# A nanobody against translation initiation factor 1A

Target sequence: MPEEEPIRVRLPEGKQVLGIVEELLGASRFRVSCKDGHTRICRIPGKFRKRANISVGDIVLVEPWDVESEEKGDILWIYTKTHANWLRQKGYI

Starting nanobody, numbered sequentially along the chain: QVQLQESGGGLVQAGGSLRLSCAVSGSILSFYAMDWYRQAPGKQRELVASLILGPNTDYADSVKGRFTITRDNAKNTVYLQMNSLKPEDTAVYYCHAERYKGGGSDETYEYWGQGTQVTVSS

The two are predicted to dock like this:
Amino acid sequence: MPEEEPIRVRLPEGKQVLGIVEELLGASRFRVSCKDGHTRICRIPGKFRKRANISVGDIVLVEPWDVESEEKGDILWIYTKTHANWLRQKGYI
Amino acid sequence: QVQLQESGGGLVQAGGSLRLSCAVSGSILSFYAMDWYRQAPGKQRELVASLILGPNTDYADSVKGRFTITRDNAKNTVYLQMNSLKPEDTAVYYCHAERYKGGGSDETYEYWGQGTQVTVSS
Repeated sequence: MPEEEPIRVRLPEGKQVLGIVEELLGASRFRVSCKDGHTRICRIPGKFRKRANISVGDIVLVEPWDVESEEKGDILWIYTKTHANWLRQKGYI
Repeated sequence: QVQLQESGGGLVQAGGSLRLSCAVSGSILSFYAMDWYRQAPGKQRELVASLILGPNTDYADSVKGRFTITRDNAKNTVYLQMNSLKPEDTAVYYCHAERYKGGGSDETYEYWGQGTQVTVSS
């Protein structure tokens, strides 16, 4: 293989899914339209809730919760514009 | 088991530069946060720089503008570029990482390196 593309950009593993932030809901909650067809209310887990910038239109990596997995998730990664463009060009989102 | 190994410390004159490396035995993309901490003799360990949720960076006020945290995803390595070094930057520097436990939990697994000494002489 001439290039090992996936190593440079974080890709979904297991039940993780890419999504597009549709709306900022306040209180560190976000409506995310996910690639698996579900729209989820997502949060940033843990102590980093206030230390990350998320805007409408950002591409994010979501891990659905174990409970209410079609409705709730955690944002685990926020892609740069460059990496988001790469994901779109490759058909991941 | 994930292991973190720091390198690149040493003795440097004030005003000089060093680049610390933290090699990770697994994928750094699995970590929700990667950080550098430091601890000077007789002082509390303090956060120096963080990479959070991909592109987000955060720095202690004492190092802002002088230190830069970056990563190389292909090499599974995090760097701390330290410029304009001061004697007050003398400390053991530790690499730290957190991985989210999942499932809707707020809990993380934490991993620490063994540290690398940085000594800045006047």

All structures and binding outcomes here are computed predictions, and none has been measured experimentally.

## The CDR3 tip, CDR1 and CDR2

Combining S30N in CDR1, S50G in CDR2, and G104S and S105N in CDR3 is predicted to be deleterious. The three original serines only graze the target, while the Gly104 backbone hydrogen-bonds to target Arg43. The variant cannot be placed reliably, so contacts do not explain the result.

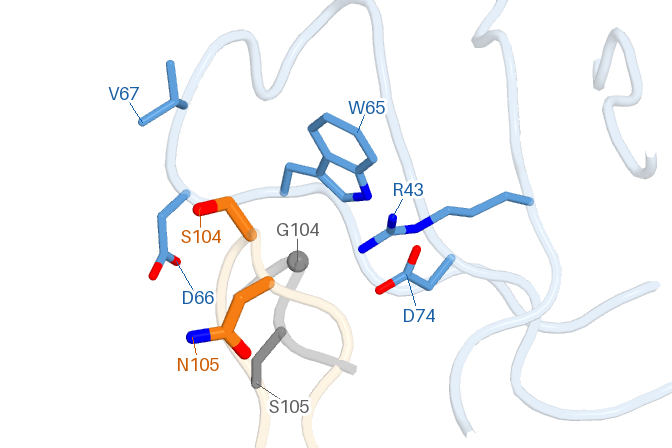
G104S and S105N near target Arg43, Trp65 and Asp66, with old side chains gray, new ones orange and target residues blue. Only one of the repeated predictions is pictured each time, with dashes for its possible hydrogen bonds; only those that persist from model to model count as bonds in the text.

G104A alone is also predicted to be deleterious. Alanine keeps the bond to target Arg43 and touches target Trp65, but binder Gly103 loses its backbone hydrogen bond with target Asp66. Even a methyl group may disturb this turn.

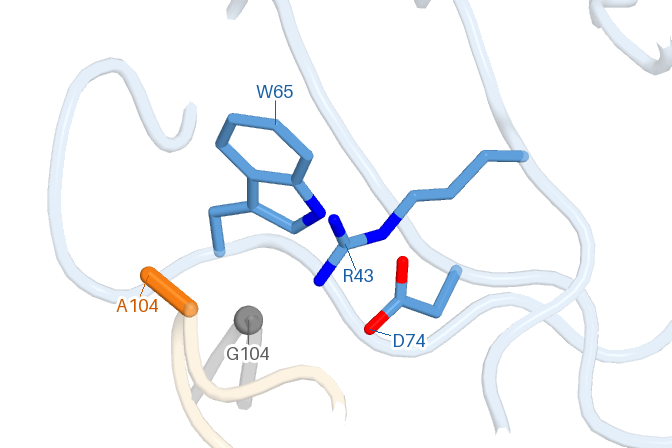
G104A beside target Arg43, Trp65 and Asp74.

For L29S in CDR1, N56F in CDR2, and G103R and D106G in CDR3, the predicted effect is deleterious. Arg103 gains a salt bridge to target Asp66, and Phe56 reaches target Ile78. However, Ser29 trades leucine's packing against target Arg8, Arg10 and Trp77 for a hydrogen bond to target Glu13, and removing Asp106 breaks salt bridges to target Arg43 and Arg49. These losses plausibly outweigh the gains.

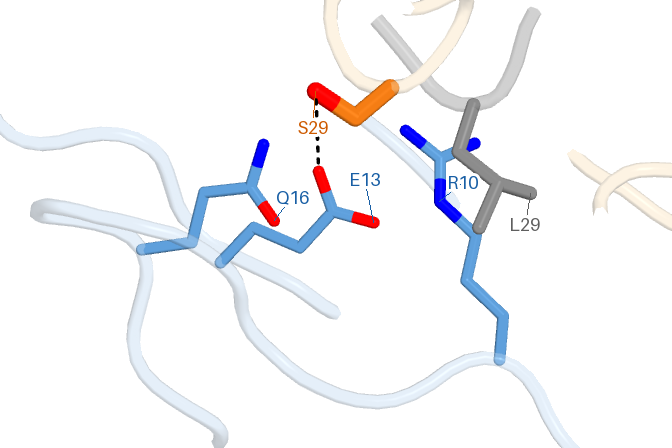
L29S near target Arg10, Glu13 and Gln16, with the old binder superimposed on the new pose.

G103E is predicted to be neutral. Glutamate rests against target Trp65 and hydrogen-bonds to the target backbone at Asp66 and Val67, but brings its negative charge close to that of Asp66. The binder shifts, losing hydrogen bonds to target Arg8 and Arg10, so gains and costs may cancel.

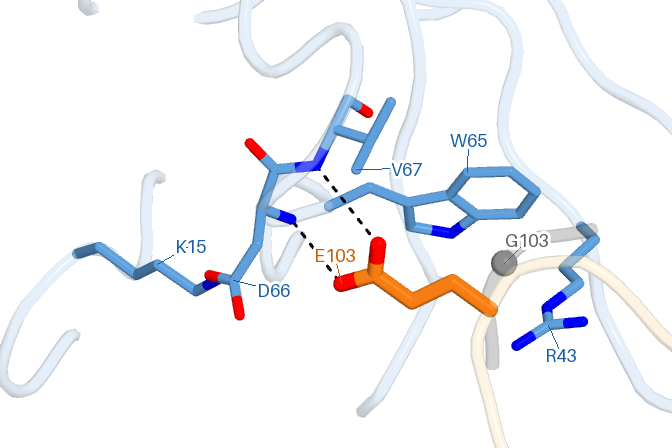
G103E near target Trp65, Asp66 and Val67, with the old binder superimposed on the new pose.

N56L is likewise predicted to be neutral. Leucine keeps the contact with target Ala52 and adds target Ile78, while binder Ile52 parts from target Arg51. The starting sequence remains the best design so far.

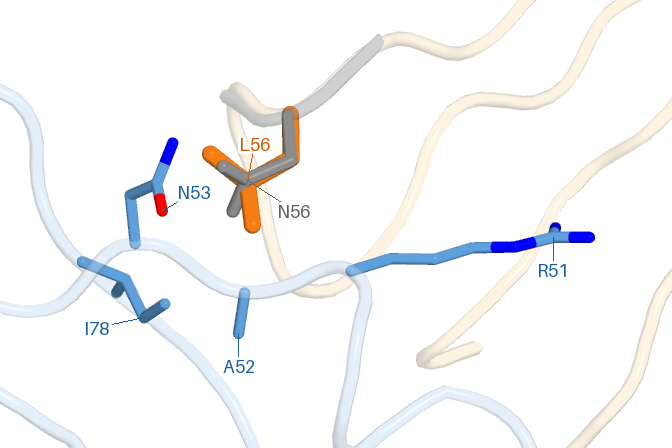
N56L among target Arg51, Ala52, Asn53 and Ile78.

## Around target Trp77

Together, L29F, F31Y and Y32Q in CDR1 and G103R in CDR3 are predicted to be beneficial. Phe29 preserves packing against target Arg10 and Trp77, Tyr31 makes no lasting contact, and Gln32 retains target Phe48 while releasing target Pro45. Arg103 suits an acidic patch, forming a salt bridge to target Asp66 and a backbone hydrogen bond to target Asp74. Elsewhere, binder Asp35 pairs with target Arg51. No single substitution can take the credit, and all four are carried forward in the best design so far.

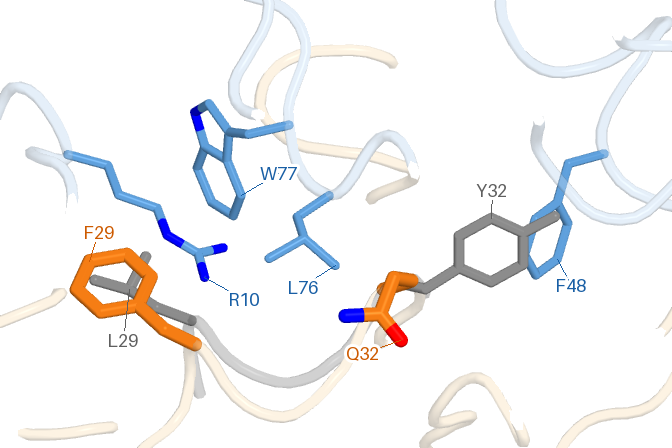
L29F and Y32Q near target Arg10, Phe48, Leu76 and Trp77, with the old binder superimposed on the new pose.

On this background, G54F in CDR2 is predicted to be strongly deleterious. Glycine only brushes target Trp77 and Ile78. Phenylalanine lies against that tryptophan, but binder Leu53 loses its backbone hydrogen bond with target Ile78, and binder Asp35 loses its salt bridge. The ring may wedge CDR2 away from the target strand.

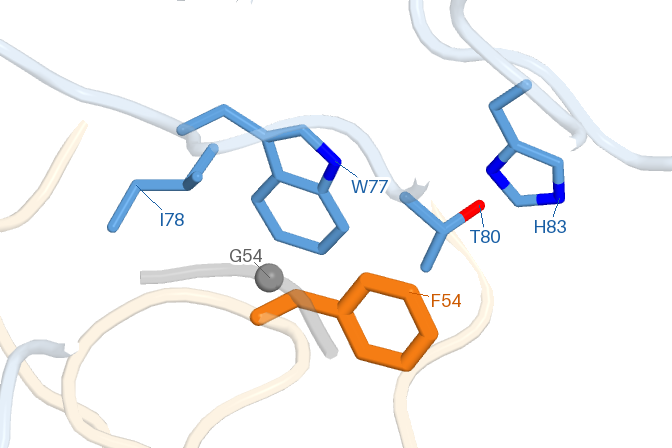
G54F beside target Trp77, Ile78, Thr80 and His83.

## CDR3 beside target Pro45 and Lys47

The prediction for E98L is strongly deleterious. Binder Glu98 forms a salt bridge with target Lys47 and leans on target Phe48. Leucine cannot pair with the lysine, which may be the cause, although the variant's placement is too uncertain to tell.

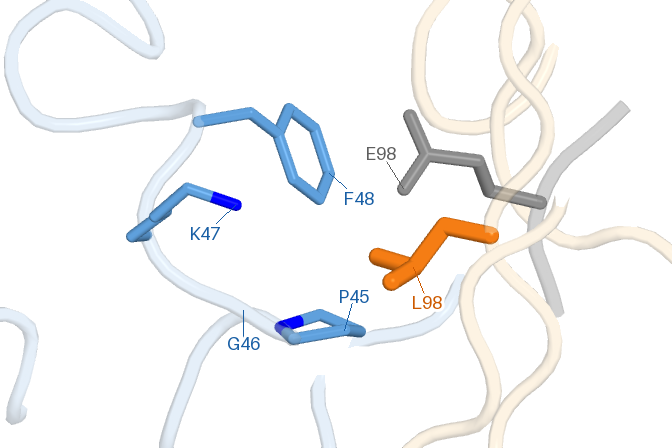
E98L near target Pro45, Gly46, Lys47 and Phe48.

S105Y is predicted to be deleterious. Serine only skims target Pro45, and tyrosine finds no consistent partner, so the contacts leave this result unexplained.

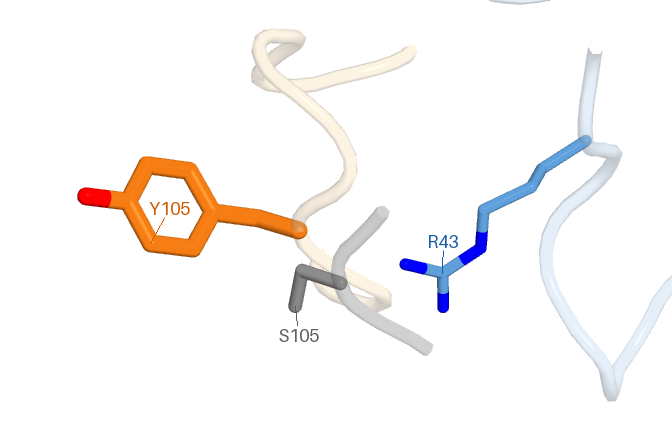
S105Y near target Arg43.

Y100I is predicted to be strongly beneficial. Isoleucine keeps tyrosine's packing against target Pro45, Asp74 and Leu76, giving up contact with target Phe48 and a hydrogen bond to the backbone of target Ile75. Binder Gln32 now reaches target Leu76, and binder Asp58 gains a salt bridge to target Arg51. A compact hydrophobic side chain may let the neighboring loops settle more closely. This variant becomes the best design so far.

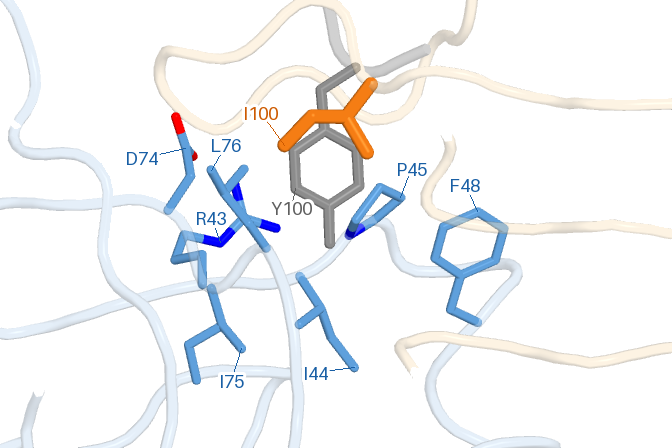
Y100I among target Pro45, Phe48, Asp74, Ile75 and Leu76.

## CDR2 and the surrounding loops

G54M is predicted to be strongly deleterious. Methionine turns glycine's glancing approach to target Trp77 into packing, with no contacts lost elsewhere. The contacts do not account for the penalty, but the loop may need a backbone shape that glycine adopts most easily.

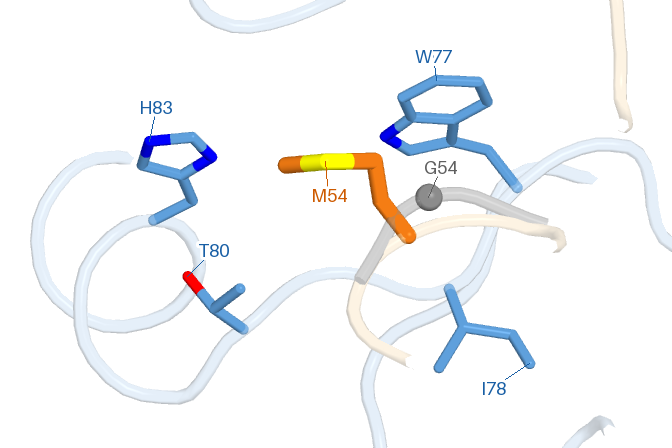
G54M beside target Trp77, Ile78, Thr80 and His83.

A variant with A33V, N56T, R103M and D106W, spanning all three CDRs, is predicted to be strongly deleterious. Val33 still meets target Phe48, but Thr56 loses the hydrogen bond to the backbone of target Asn53. Met103 stays against target Trp65 and Asp66 without the salt bridge, and Trp106 touches target Gly46 but cannot form a salt bridge with target Arg43. Losing both charges is a plausible cause, though neither is tested alone.

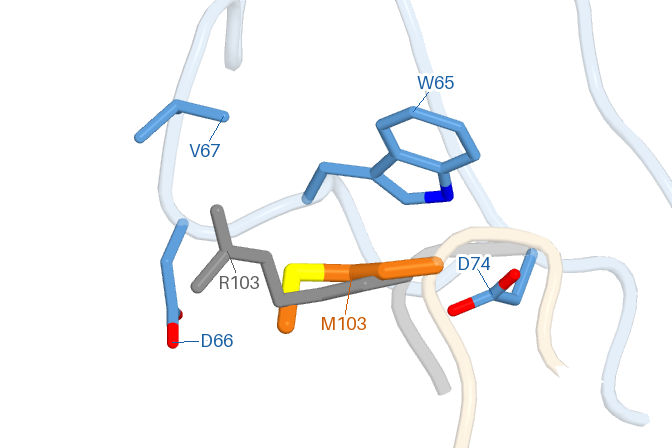
R103M near target Trp65, Asp66, Val67 and Asp74.

The combination of F29M, I52V, L53Y and R103K is predicted to be neutral. Met29 and Val52 keep their predecessors' contacts, and Lys103 retains the salt bridge to target Asp66. Tyr53 preserves the backbone bond with target Ile78 and adds a hydrogen bond to the backbone of target Ile75, while binder Gln32 loses its packing and binder Asp58 its salt bridge. The chemistry is largely conserved, and the variant is not carried forward.

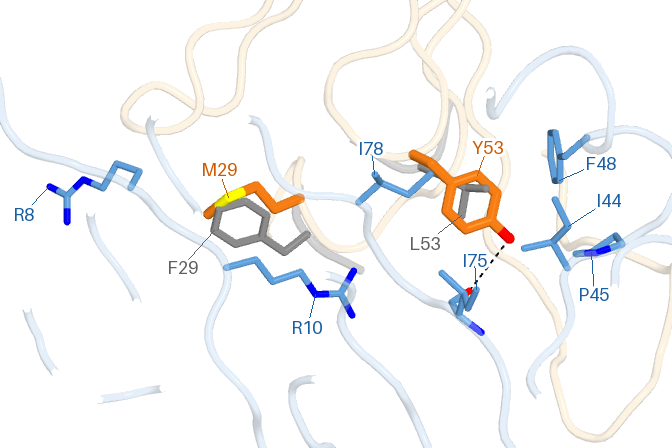
L53Y and F29M with target Arg8, Arg10, Phe48, Ile75 and Ile78.

In CDR3, G104D is predicted to be strongly deleterious. Glycine's backbone hydrogen bonds to target Arg43 and Asp74 disappear, and binder Ile100 loses contact with target Asp74 and Leu76. As with alanine, a side chain may distort the turn, and repulsion from target Asp74 could add to the cost.

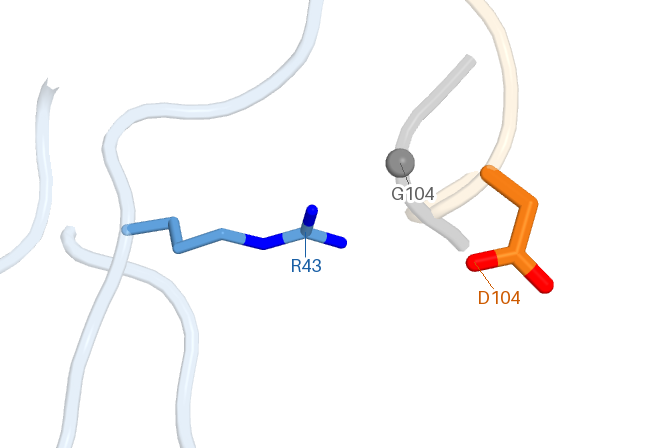
G104D near target Arg43, with the old binder superimposed on the new pose.

G54L is predicted to be deleterious. Leucine gains packing against target Trp77, while binder Asp35 loses its salt bridge to target Arg51. Every replacement tried here reaches the tryptophan yet fares worse than glycine, suggesting that the loop tolerates bulk poorly.

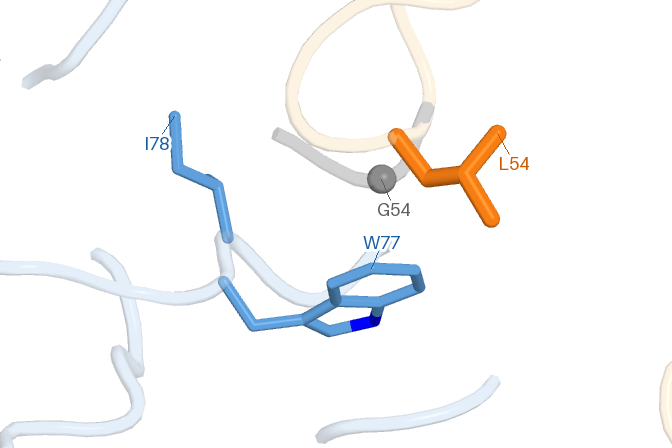
G54L beside target Trp77 and Ile78.

D35E in CDR1 with L53P, N56P and D58E in CDR2 is predicted to be strongly deleterious. No dependable placement emerges, so the new contacts are unknown. Both original aspartates pair with target Arg51, and Leu53 bonds to the backbone of target Ile78. Proline lacks an amide hydrogen and restricts the backbone, so it could disrupt this arrangement.

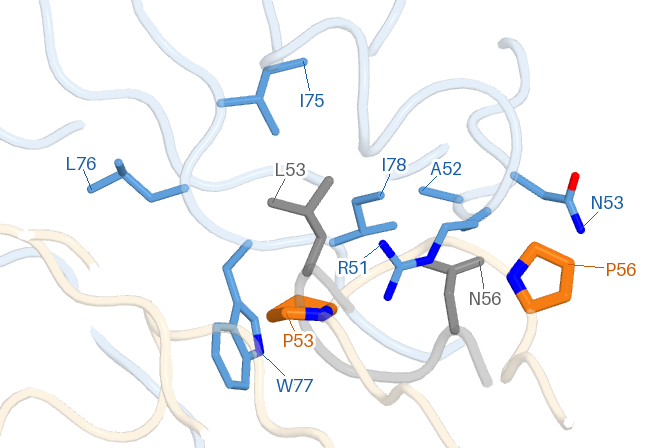
L53P and N56P near target Arg51, Asn53 and Ile78, with the variant superimposed on the earlier design's pose.

For F29Y, S50A, N56D and D106L together, the predicted effect is strongly deleterious. Tyr29 keeps target Arg10 and Trp77 but loses target Arg8, Ala50 cannot hydrogen-bond to target Arg51 as serine does, and Asp56 loses contact with target Ala52. Leu106 replaces the salt bridge to target Arg43 with packing. The lost polar contacts may matter, but their effects cannot be separated.

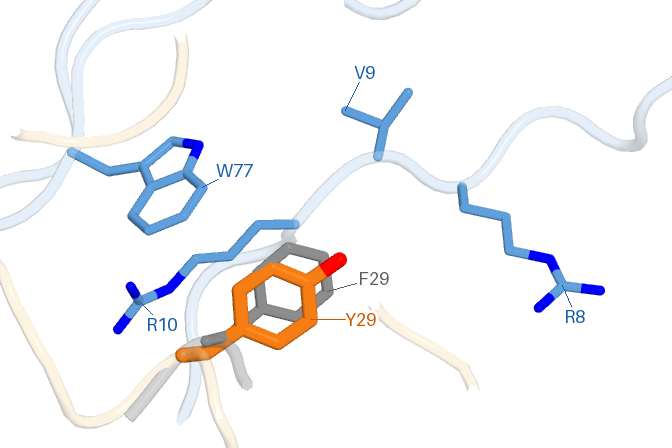
F29Y near target Arg8, Val9, Arg10 and Trp77.

## The whole interface

The best design overall carries L29F, F31Y, Y32Q, Y100I and G103R, a set predicted to be strongly beneficial relative to the start.

Final sequence: QVQLQESGGGLVQAGGSLRLSCAVSGSIFSYQAMDWYRQAPGKQRELVASLILGPNTDYADSVKGRFTITRDNAKNTVYLQMNSLKPEDTAVYYCHAERIKGRGSDETYEYWGQGTQVTVSS

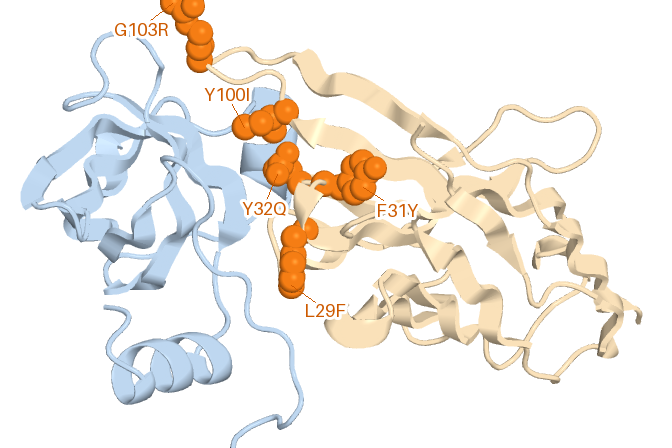
The final complex, with the target pale blue, the binder pale orange and side chains that differ from the start as orange spheres.

The predictions favor a hydrophobic center on target Pro45, Phe48, Leu76 and Ile78. The clearest gain is compact isoleucine in place of tyrosine at binder position 100. Binder position 53 appears to suit leucine or tyrosine with its backbone bond to target Ile78 intact, and binder position 29 a large nonpolar side chain against target Arg10 and Trp77.

Around this center, they favor complementary charges: binder Glu98 for target Lys47, binder Asp106 for target Arg43, binder Asp35 and Asp58 for target Arg51, and arginine or lysine at binder position 103 for target Asp66. Of these, only Glu98 is directly supported by a single substitution.

They also favor keeping glycine at binder positions 54 and 104, and avoiding tyrosine at 105, nonpolar replacements for salt bridges, and probably proline at 53 or 56.